Redesigning a minibinder for a Nostoc calcium-binding protein

The target is a calcium-binding protein from Nostoc sp.

Target sequence: SIRDSFDVFDANSTQSSIFNKNTVTFLNDLNNNVNGFDNSADVINGQGGNDYINGKSGNDLLRGGDGNDTLVGSAGDDILIGGKGSNNLSGGAGNDILIVGDYDTDYSFDDQEQNDILYGGSGNDQFIFQSYSTNNIIIDFNQSEDELILTNVLKSEGYTGSNPISDGYLKFVQSGTATKVNTYYNETLVTLNNFTATNLVIGTNVIV

Starting minibinder sequence: QAILHIYLEPDDPDSAAVRRLARALEAGVREVFDRARRSGRPVDLEEVAEAIRRVYEENPPEGISLHLVFIRD

The predicted pose of the binder on its target:
Amino acid sequence: SIRDSFDVFDANSTQSSIFNKNTVTFLNDLNNNVNGFDNSADVINGQGGNDYINGKSGNDLLRGGDGNDTLVGSAGDDILIGGKGSNNLSGGAGNDILIVGDYDTDYSFDDQEQNDILYGGSGNDQFIFQSYSTNNIIIDFNQSEDELILTNVLKSEGYTGSNPISDGYLKFVQSGTATKVNTYYNETLVTLNNFTATNLVIGTNVIV
Amino acid sequence: QAILHIYLEPDDPDSAAVRRLARALEAGVREVFDRARRSGRPVDLEEVAEAIRRVYEENPPEGISLHLVFIRD
Repeated sequence: SIRDSFDVFDANSTQSSIFNKNTVTFLNDLNNNVNGFDNSADVINGQGGNDYINGKSGNDLLRGGDGNDTLVGSAGDDILIGGKGSNNLSGGAGNDILIVGDYDTDYSFDDQEQNDILYGGSGNDQFIFQSYSTNNIIIDFNQSEDELILTNVLKSEGYTGSNPISDGYLKFVQSGTATKVNTYYNETLVTLNNFTATNLVIGTNVIV
Repeated sequence: QAILHIYLEPDDPDSAAVRRLARALEAGVREVFDRARRSGRPVDLEEVAEAIRRVYEENPPEGISLHLVFIRD
């Protein structure tokens, strides 16, 4: 059942039973440094500001919002959504989903400089690029455990085919010890540090 | 730090139903906050309540109670 009344508390409330576990929290637009609760499925929306959000243990959903955010999933199967700005996403242990961008953006090339830094951590992690962005970095991509999900970014560039490499919409380029994943106009969507380009295989660790 | 804190009973983090409802609540309430931000106006509590009602109608949460906490200065 839903209560019809609202409880109103000031910022200095000592009523600990209300704050021991939480499942949905919206932060203010200041720069915040917050933790979720251990063994709790936390949903935390940073909104504005440059935030540091650690979900701790549990299967968390962390949304940075606007600003340059740092999101740490820690233990559990977490979902991290960077949003606008240059974000640092660290999945931690477990099977995590790291999302560059957000659903409510009206993107143009000029509006979408991301420069996100992504760490999957241990486990089978997915790196999802929702829309056009540039100069992102995945530090620790594991060819056997992790996946690049490029379906939405290719659609955002107008791609409707079945073979984006042969159609010129996607290119994997070895650059020293790293691999650049380049999109239509040879802009680098993401660089995979210490990764051999020929180990990216569409249908295996790259989903289009 | 927080403007709105919603918690659900039971607080079992392993419950898929609790997680699904929490994520749906964030999505619905987020739209209210985003509209307020675009307009430059304070969040309207009636719109928050309505967003929550719509989430419950779309995701009827058997056995889950919801508690809202608003933080004021």

Every structure and binding effect described here is a computer prediction rather than a measurement.

Q: On the binder's second strand, Leu68 rests against target Phe6 and makes a backbone hydrogen bond with target Asp7, while Val69 touches target Phe9, Ile18 and Phe19. What do Leu68Ile and Val69Arg do?

A: The mutant outperforms the start in silico and becomes the working design. Ile68 keeps target Phe6 and Arg69 keeps target Phe9, their other contacts lapse, and binder Tyr7 picks up target Phe19. These contacts do not readily explain the gain, though isoleucine's preference for strands may contribute.

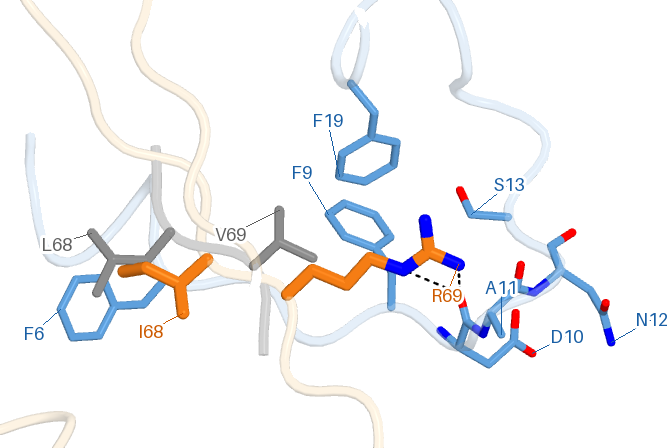
Val69Arg and Leu68Ile near target Phe6, Phe9 and Phe19, with old side chains gray, new ones orange and target residues blue. These views use one predicted model apiece and draw its polar contacts as dashes; the discussion ignores those that don't recur across predictions.

Q: Tyr7, on the binder's first strand, lies against target Ile18, Phe19 and Thr23, and binder Arg69 against target Phe9. How does a mutant with Tyr7Ser and Arg69Lys fare?

A: It performs about the same in silico, so the working design stays. Ser7 only grazes the target, whereas Lys69 touches target Phe9 and Ile18 and hydrogen bonds to the backbone of target Ser17 and Ile18. Gains on one strand may offset losses on the other.

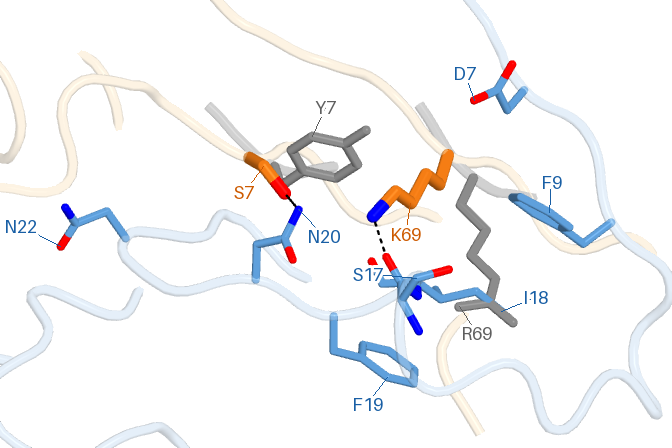
Arg69Lys and Tyr7Ser with target Phe9, Ser17, Ile18 and Phe19.

Q: Binder Leu8 pairs its backbone with target Asn22. Arg37, on the binder's first helix, forms a salt bridge with target Asp29 and a hydrogen bond with target Gln47. What follows from Leu8Glu and Arg37Asn?

A: This mutant is far less likely to bind, by the model, which cannot place it reliably. Adding an acid and removing a base both make the binder more negative, which probably suits this aspartate-rich target poorly.

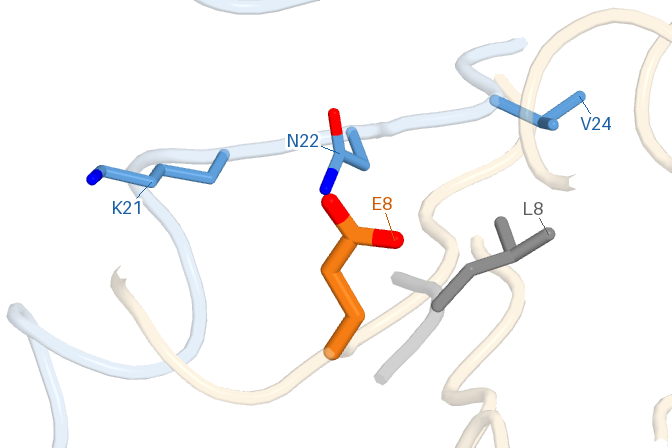
Leu8Glu laid onto the earlier design's pose, beside target Lys21, Asn22 and Val24.

Q: Gln1, at the binder's tip, only brushes target Asn28, and Ala49, on its second helix, scarcely reaches target Phe6. What happens with Gln1Arg and Ala49Leu?

A: The modelled interface improves, and both replacements join the working design. Arg1 makes backbone hydrogen bonds with target Asn28 and Asn32. Leu49 settles against target Ile2, as does binder Arg53, while binder Tyr56 moves from there to target Phe6. The larger leucine plausibly fills out a hydrophobic patch, though its share cannot be separated from the arginine's.

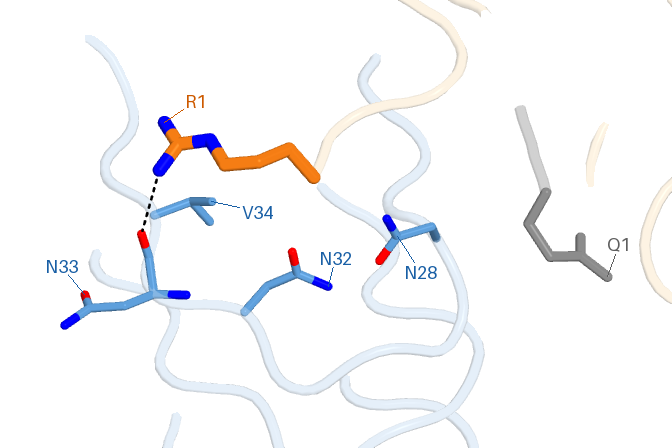
Gln1Arg near target Asn28 and Asn32, with the old binder laid onto the new pose.

Q: Ile6, on the binder's first strand, meets target Val24 through both backbone and side chain, and binder Arg37 pairs with target Asp29. What is the effect of Ile6Val with Arg37Thr?

A: The mutant is predicted to bind much more weakly. Val6 keeps the backbone bond but loses the packing, Thr37 has no salt bridge, and binder Arg1 gives up its backbone bonds. Both new side chains seem too short for the old partners, and threonine also lacks the charge.

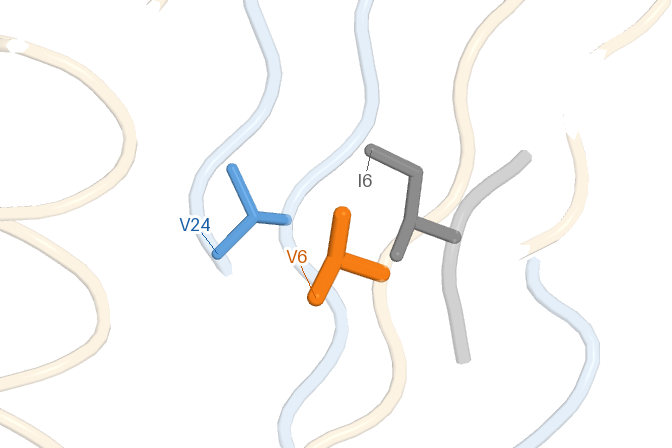
Ile6Val beside target Val24.

Q: Glu26, on the binder's first helix, lies across target Val24, Phe26 and Val43, hydrogen bonds to target Asn45 and forms a salt bridge with target Arg63. Binder Ile6 also touches target Val24. What about Ile6Leu with Glu26Ile?

A: The pair is expected to hurt badly, and no dependable complex emerges. Isoleucine can supply hydrophobic surface but cannot reproduce the polar bonds of glutamate's tip. That is a likely cause, although leucine's different shape at position 6 could matter too.

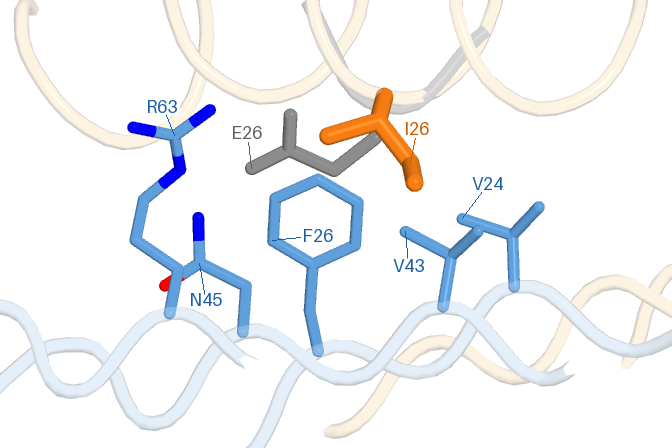
Glu26Ile laid onto the earlier design's pose, among target Val24, Phe26, Val43, Asn45 and Arg63.

Q: Binder Arg1 hydrogen bonds with target Asn28 and Asn32. Binder Ile68 touches target Phe6 and now pairs its backbone with target Asp7 and Phe9. Where do Arg1Tyr and Ile68Ser lead?

A: The modelled interface deteriorates sharply, and the binder shifts. Tyr1 hardly meets target Asn28, Ser68 slides over to target Asp4, and the binder's first strand takes over the pairing with target Asp7 and Phe9. A hydrophobic residue at 68 may help hold the strands in register, though position 1 changes as well.

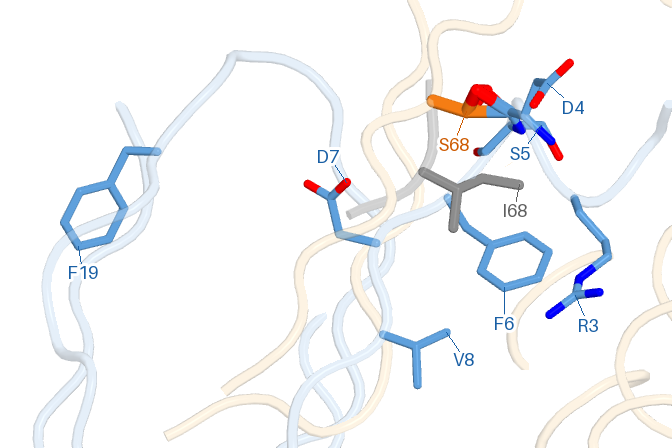
Ile68Ser with target Asp4, Ser5, Phe6 and Asp7.

Q: Arg19, on the binder's first helix, leans on target Ala41, and Ile52, on its second, leans on target Phe6. How do Arg19Thr and Ile52Tyr turn out?

A: They underperform by a wide margin in silico. The binder moves, Thr19 nearly loses target Ala41, Tyr52 sits against target Ile2, and binder Arg1 loses its backbone bonds. Tyrosine may be too bulky for the space beside target Phe6, and threonine is both short and a poor helix former.

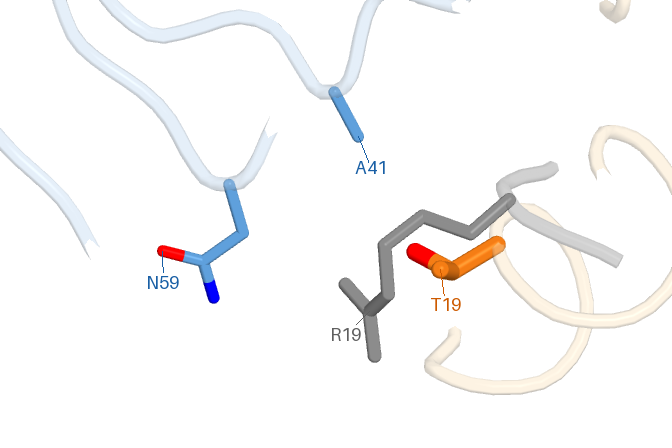
Arg19Thr near target Ala41 and Asn59.

Q: Leu4, on the binder's first strand, holds target Phe26 by backbone pairing and side-chain contact. Binder Arg69 now touches target Phe9, Ala11 and Phe19. What comes of Leu4Ile and Arg69Phe?

A: Weaker binding is predicted. Ile4 retains only the backbone bond, Phe69 rests on target Phe9 and Ile18, and binder Arg1's backbone bonds disappear. Isoleucine branches closer to the backbone than leucine and may not reach the target's ring, a loss that the new aromatic residue apparently does not repay.

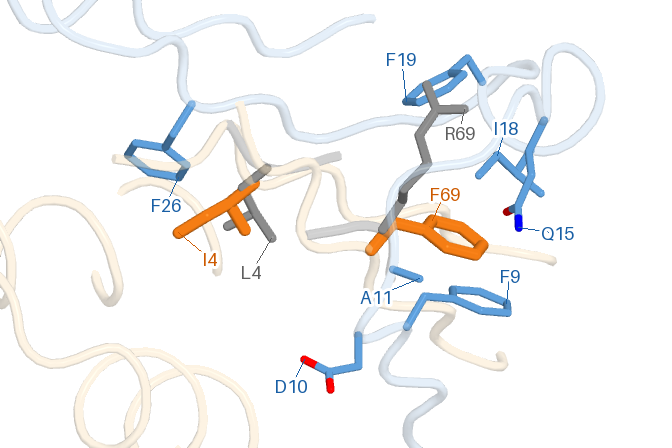
Arg69Phe and Leu4Ile with target Phe9, Ile18, Phe19 and Phe26.

Q: Val29, on the binder's first helix, also touches target Phe26, while Phe70, on its second strand, pairs its backbone with target Phe9. What do Val29Asp and Phe70Tyr bring?

A: By the model, binding becomes far less likely, and the mutant finds no convincing position. Burying aspartate's charge against an aromatic ring is probably costly, but the added hydroxyl at position 70 cannot be cleared of blame.

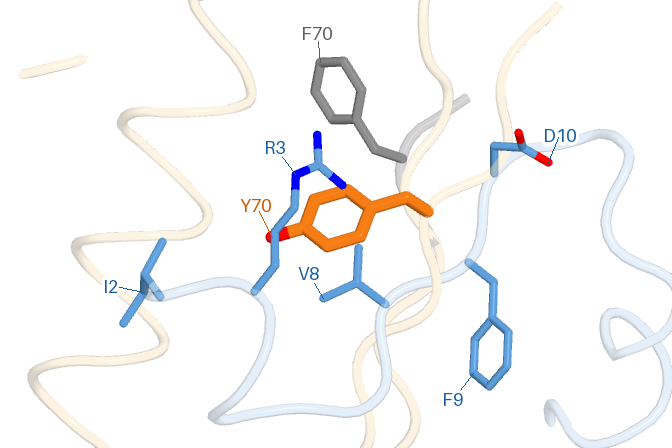
Phe70Tyr laid onto the earlier design's pose, near target Ile2, Arg3, Val8 and Phe9.

Q: On the binder's second helix, Leu45 and Glu50 make only glancing contact with target Arg3 and Ile2, respectively. What is the result of Leu45Trp and Glu50Ile?

A: The mutant underperforms in silico. Neither new side chain keeps a stable hold on the target, and binder Arg1 and Ile3 lose backbone bonds elsewhere. The local contacts do not explain those losses, but the extra hydrophobic surface appears to find no partner.

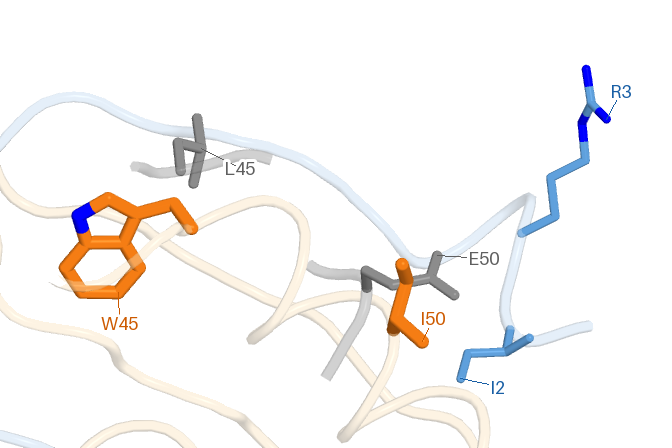
Leu45Trp and Glu50Ile with target Ile2 and Arg3.

Q: Glu9, on the binder's first strand, has no lasting target contact, and binder Arg19 touches target Ala41. How does the design respond to Glu9Asp and Arg19Gln?

A: It is predicted to bind more tightly, and this mutant becomes the working design. Asp9 forms a salt bridge with target Lys21, while Gln19 preserves the contact with target Ala41. Binder Tyr7 trades target Lys21 for target Thr23 and Phe37, and binder Arg69 hydrogen bonds to the backbone of target Ala11. The shorter acid may position its charge better, although neither replacement is tested alone.

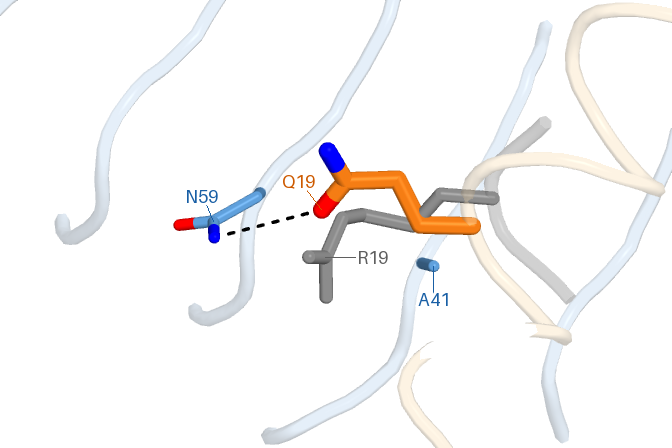
Arg19Gln near target Ala41 and Asn59.

Q: On the binder's first strand, Leu8 makes backbone hydrogen bonds with target Asn22, which Pro10 just skims. What changes with Leu8Phe and Pro10Phe?

A: The modelled interface deteriorates greatly. Both phenylalanines make backbone bonds with target Asn22, and Phe8 reaches target Val24, but binder Asp9, between them, loses its salt bridge to target Lys21. Two large rings and the loss of a rigid proline may reshape this end of the strand.

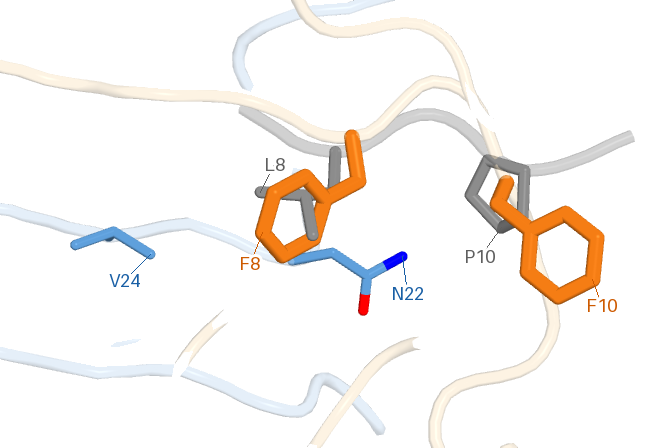
Leu8Phe and Pro10Phe beside target Asn22 and Val24.

Q: Binder Leu4 sits against target Phe26, and binder Ile68 against target Phe6 and Val8, each with backbone pairing as well. What happens under Leu4Ile and Ile68Asn?

A: Together they are expected to hurt severely, and the model settles on no trustworthy arrangement. As with serine earlier, a polar residue at 68 probably matches its hydrophobic neighbors poorly. Leu4Ile also appears in an earlier underperforming mutant, so both may contribute.

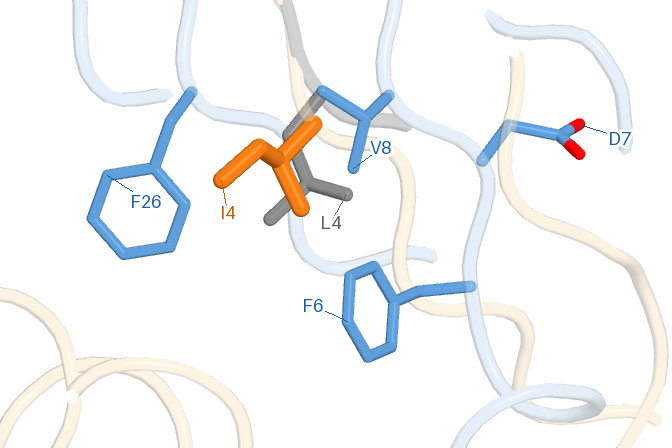
Leu4Ile with target Phe6, Asp7, Val8 and Phe26.

Q: Binder Glu26 still bonds with target Asn45 and Arg63, while binder Leu45 lightly brushes target Val8. What does the model make of Glu26Arg and Leu45Tyr?

A: It finds the mutant much less likely to bind and gives no reliable placement. Reversing the charge would turn attraction to target Arg63 into repulsion. That reading fits the earlier loss of this glutamate, though a large aromatic residue at 45 also accompanies a previous decline.

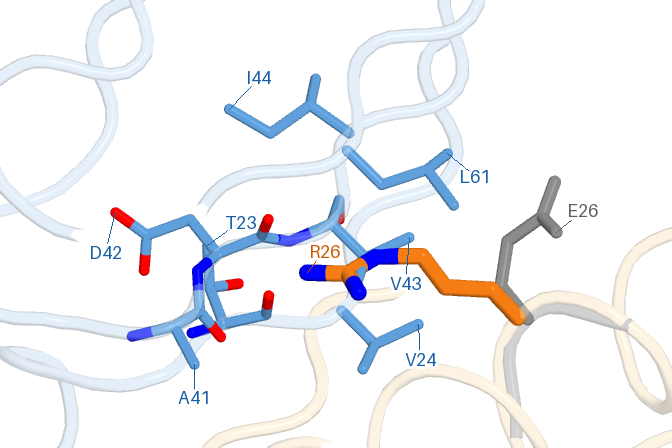
Glu26Arg laid onto the earlier design's pose, near target Val24, Val43 and Leu61.

Q: Binder Tyr7 contacts target Phe19, Thr23 and Phe37. Arg30, on the binder's first helix, touches target Phe26, sits near the like-charged target Arg63 and forms a salt bridge with target Asp104. How do Tyr7Lys and Arg30Ala perform?

A: The mutant is predicted to bind more weakly. Lys7 keeps target Phe19 and bonds to the backbone of target Lys21, against which binder Asp9 no longer rests. Ala30 retains only target Phe26. Any relief from repulsion seems outweighed by the missing salt bridge or the rearranged strand contacts.

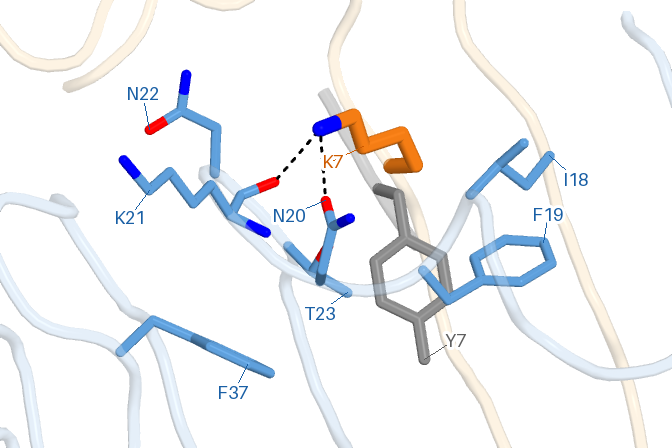
Tyr7Lys among target Phe19, Lys21, Thr23 and Phe37.

Q: Binder Leu4 lies against target Phe26, and Glu46, on the binder's second helix, forms a salt bridge with target Arg3. What about Leu4Met with Glu46Val?

A: In silico, this mutant underperforms heavily. Met4 keeps leucine's contacts, but Val46 loses touch with the target, and binder Tyr7, Leu8 and Asp9 each shed a contact. The lost salt bridge is a plausible cause, perhaps compounded by valine's poor fit in helices or methionine's flexibility.

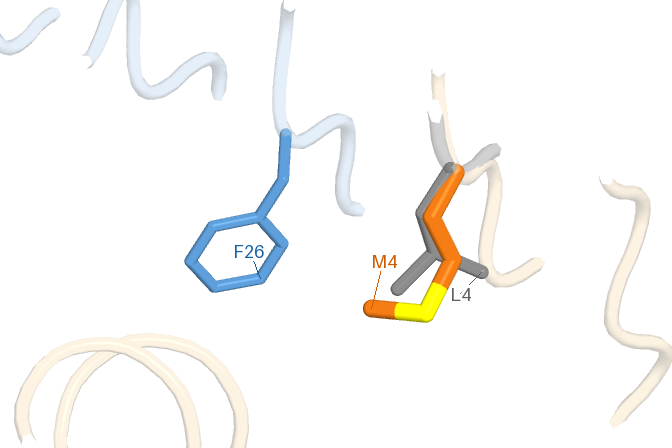
Leu4Met beside target Phe26.

Q: His5, on the binder's first strand, hydrogen bonds to target Thr25, and Val18, on its first helix, touches target Asn22. What follows from His5Lys and Val18Arg?

A: Much weaker binding is predicted. Lys5 lies along target Phe19 and Thr25 without the hydrogen bond, Arg18 hardly contacts target Asn22, and binder Tyr7, Leu8 and Asp9 again lose contacts. Positive charge alone seems insufficient on this acidic target when the side chains fit poorly.

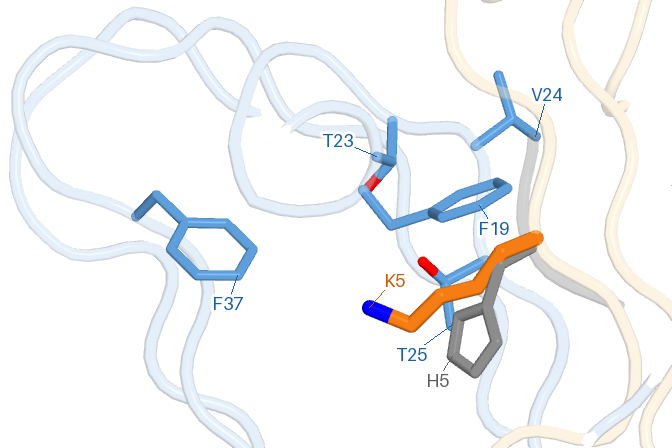
His5Lys with target Phe19, Thr23 and Thr25.

The best design overall carries Gln1Arg, Glu9Asp, Arg19Gln, Ala49Leu, Leu68Ile and Val69Arg. It far outperforms the start in silico, and its interface is modelled with confidence.

Final sequence: RAILHIYLDPDDPDSAAVQRLARALEAGVREVFDRARRSGRPVDLEEVLEAIRRVYEENPPEGISLHIRFIRD

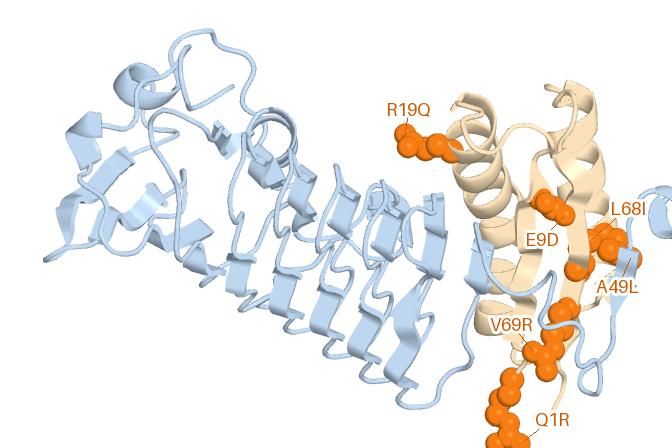
The whole final complex, with the target pale blue, the binder pale orange and side chains that differ from the start as orange spheres.

The predictions favor a binder that pairs two strands with the target's backbone: binder residues 4, 6 and 8 with target Phe26, Val24 and Asn22, and binder residues 68 and 70 with target Asp7 and Phe9. Because replacements come in pairs, individual side-chain preferences are inferences. Well-fitted hydrophobic residues appear to support this pairing, with binder Leu4, Ile6, Val29 and Phe33 covering target Val24 and Phe26, and binder Leu49, Ile52 and Ile68 covering target Ile2, Phe6 and Val8.

Around these patches, the model favors polar residues with specific partners. These include acids at binder positions 26, 9 and 46 for target Arg63, Lys21 and Arg3, arginines at 30 and 37 for target Asp104 and Asp29, and histidine at 5 for target Thr25. Binder position 69 appears to accept arginine or lysine, and position 19 accepts glutamine. Binder Arg1 is retained but makes no steady contact in the final complex.

The predictions argue against removing those salt bridges, putting polar residues at binder positions 29 or 68, changing the side-chain shape at 4 or 6, and adding aromatic bulk at 8, 10, 45 or 52.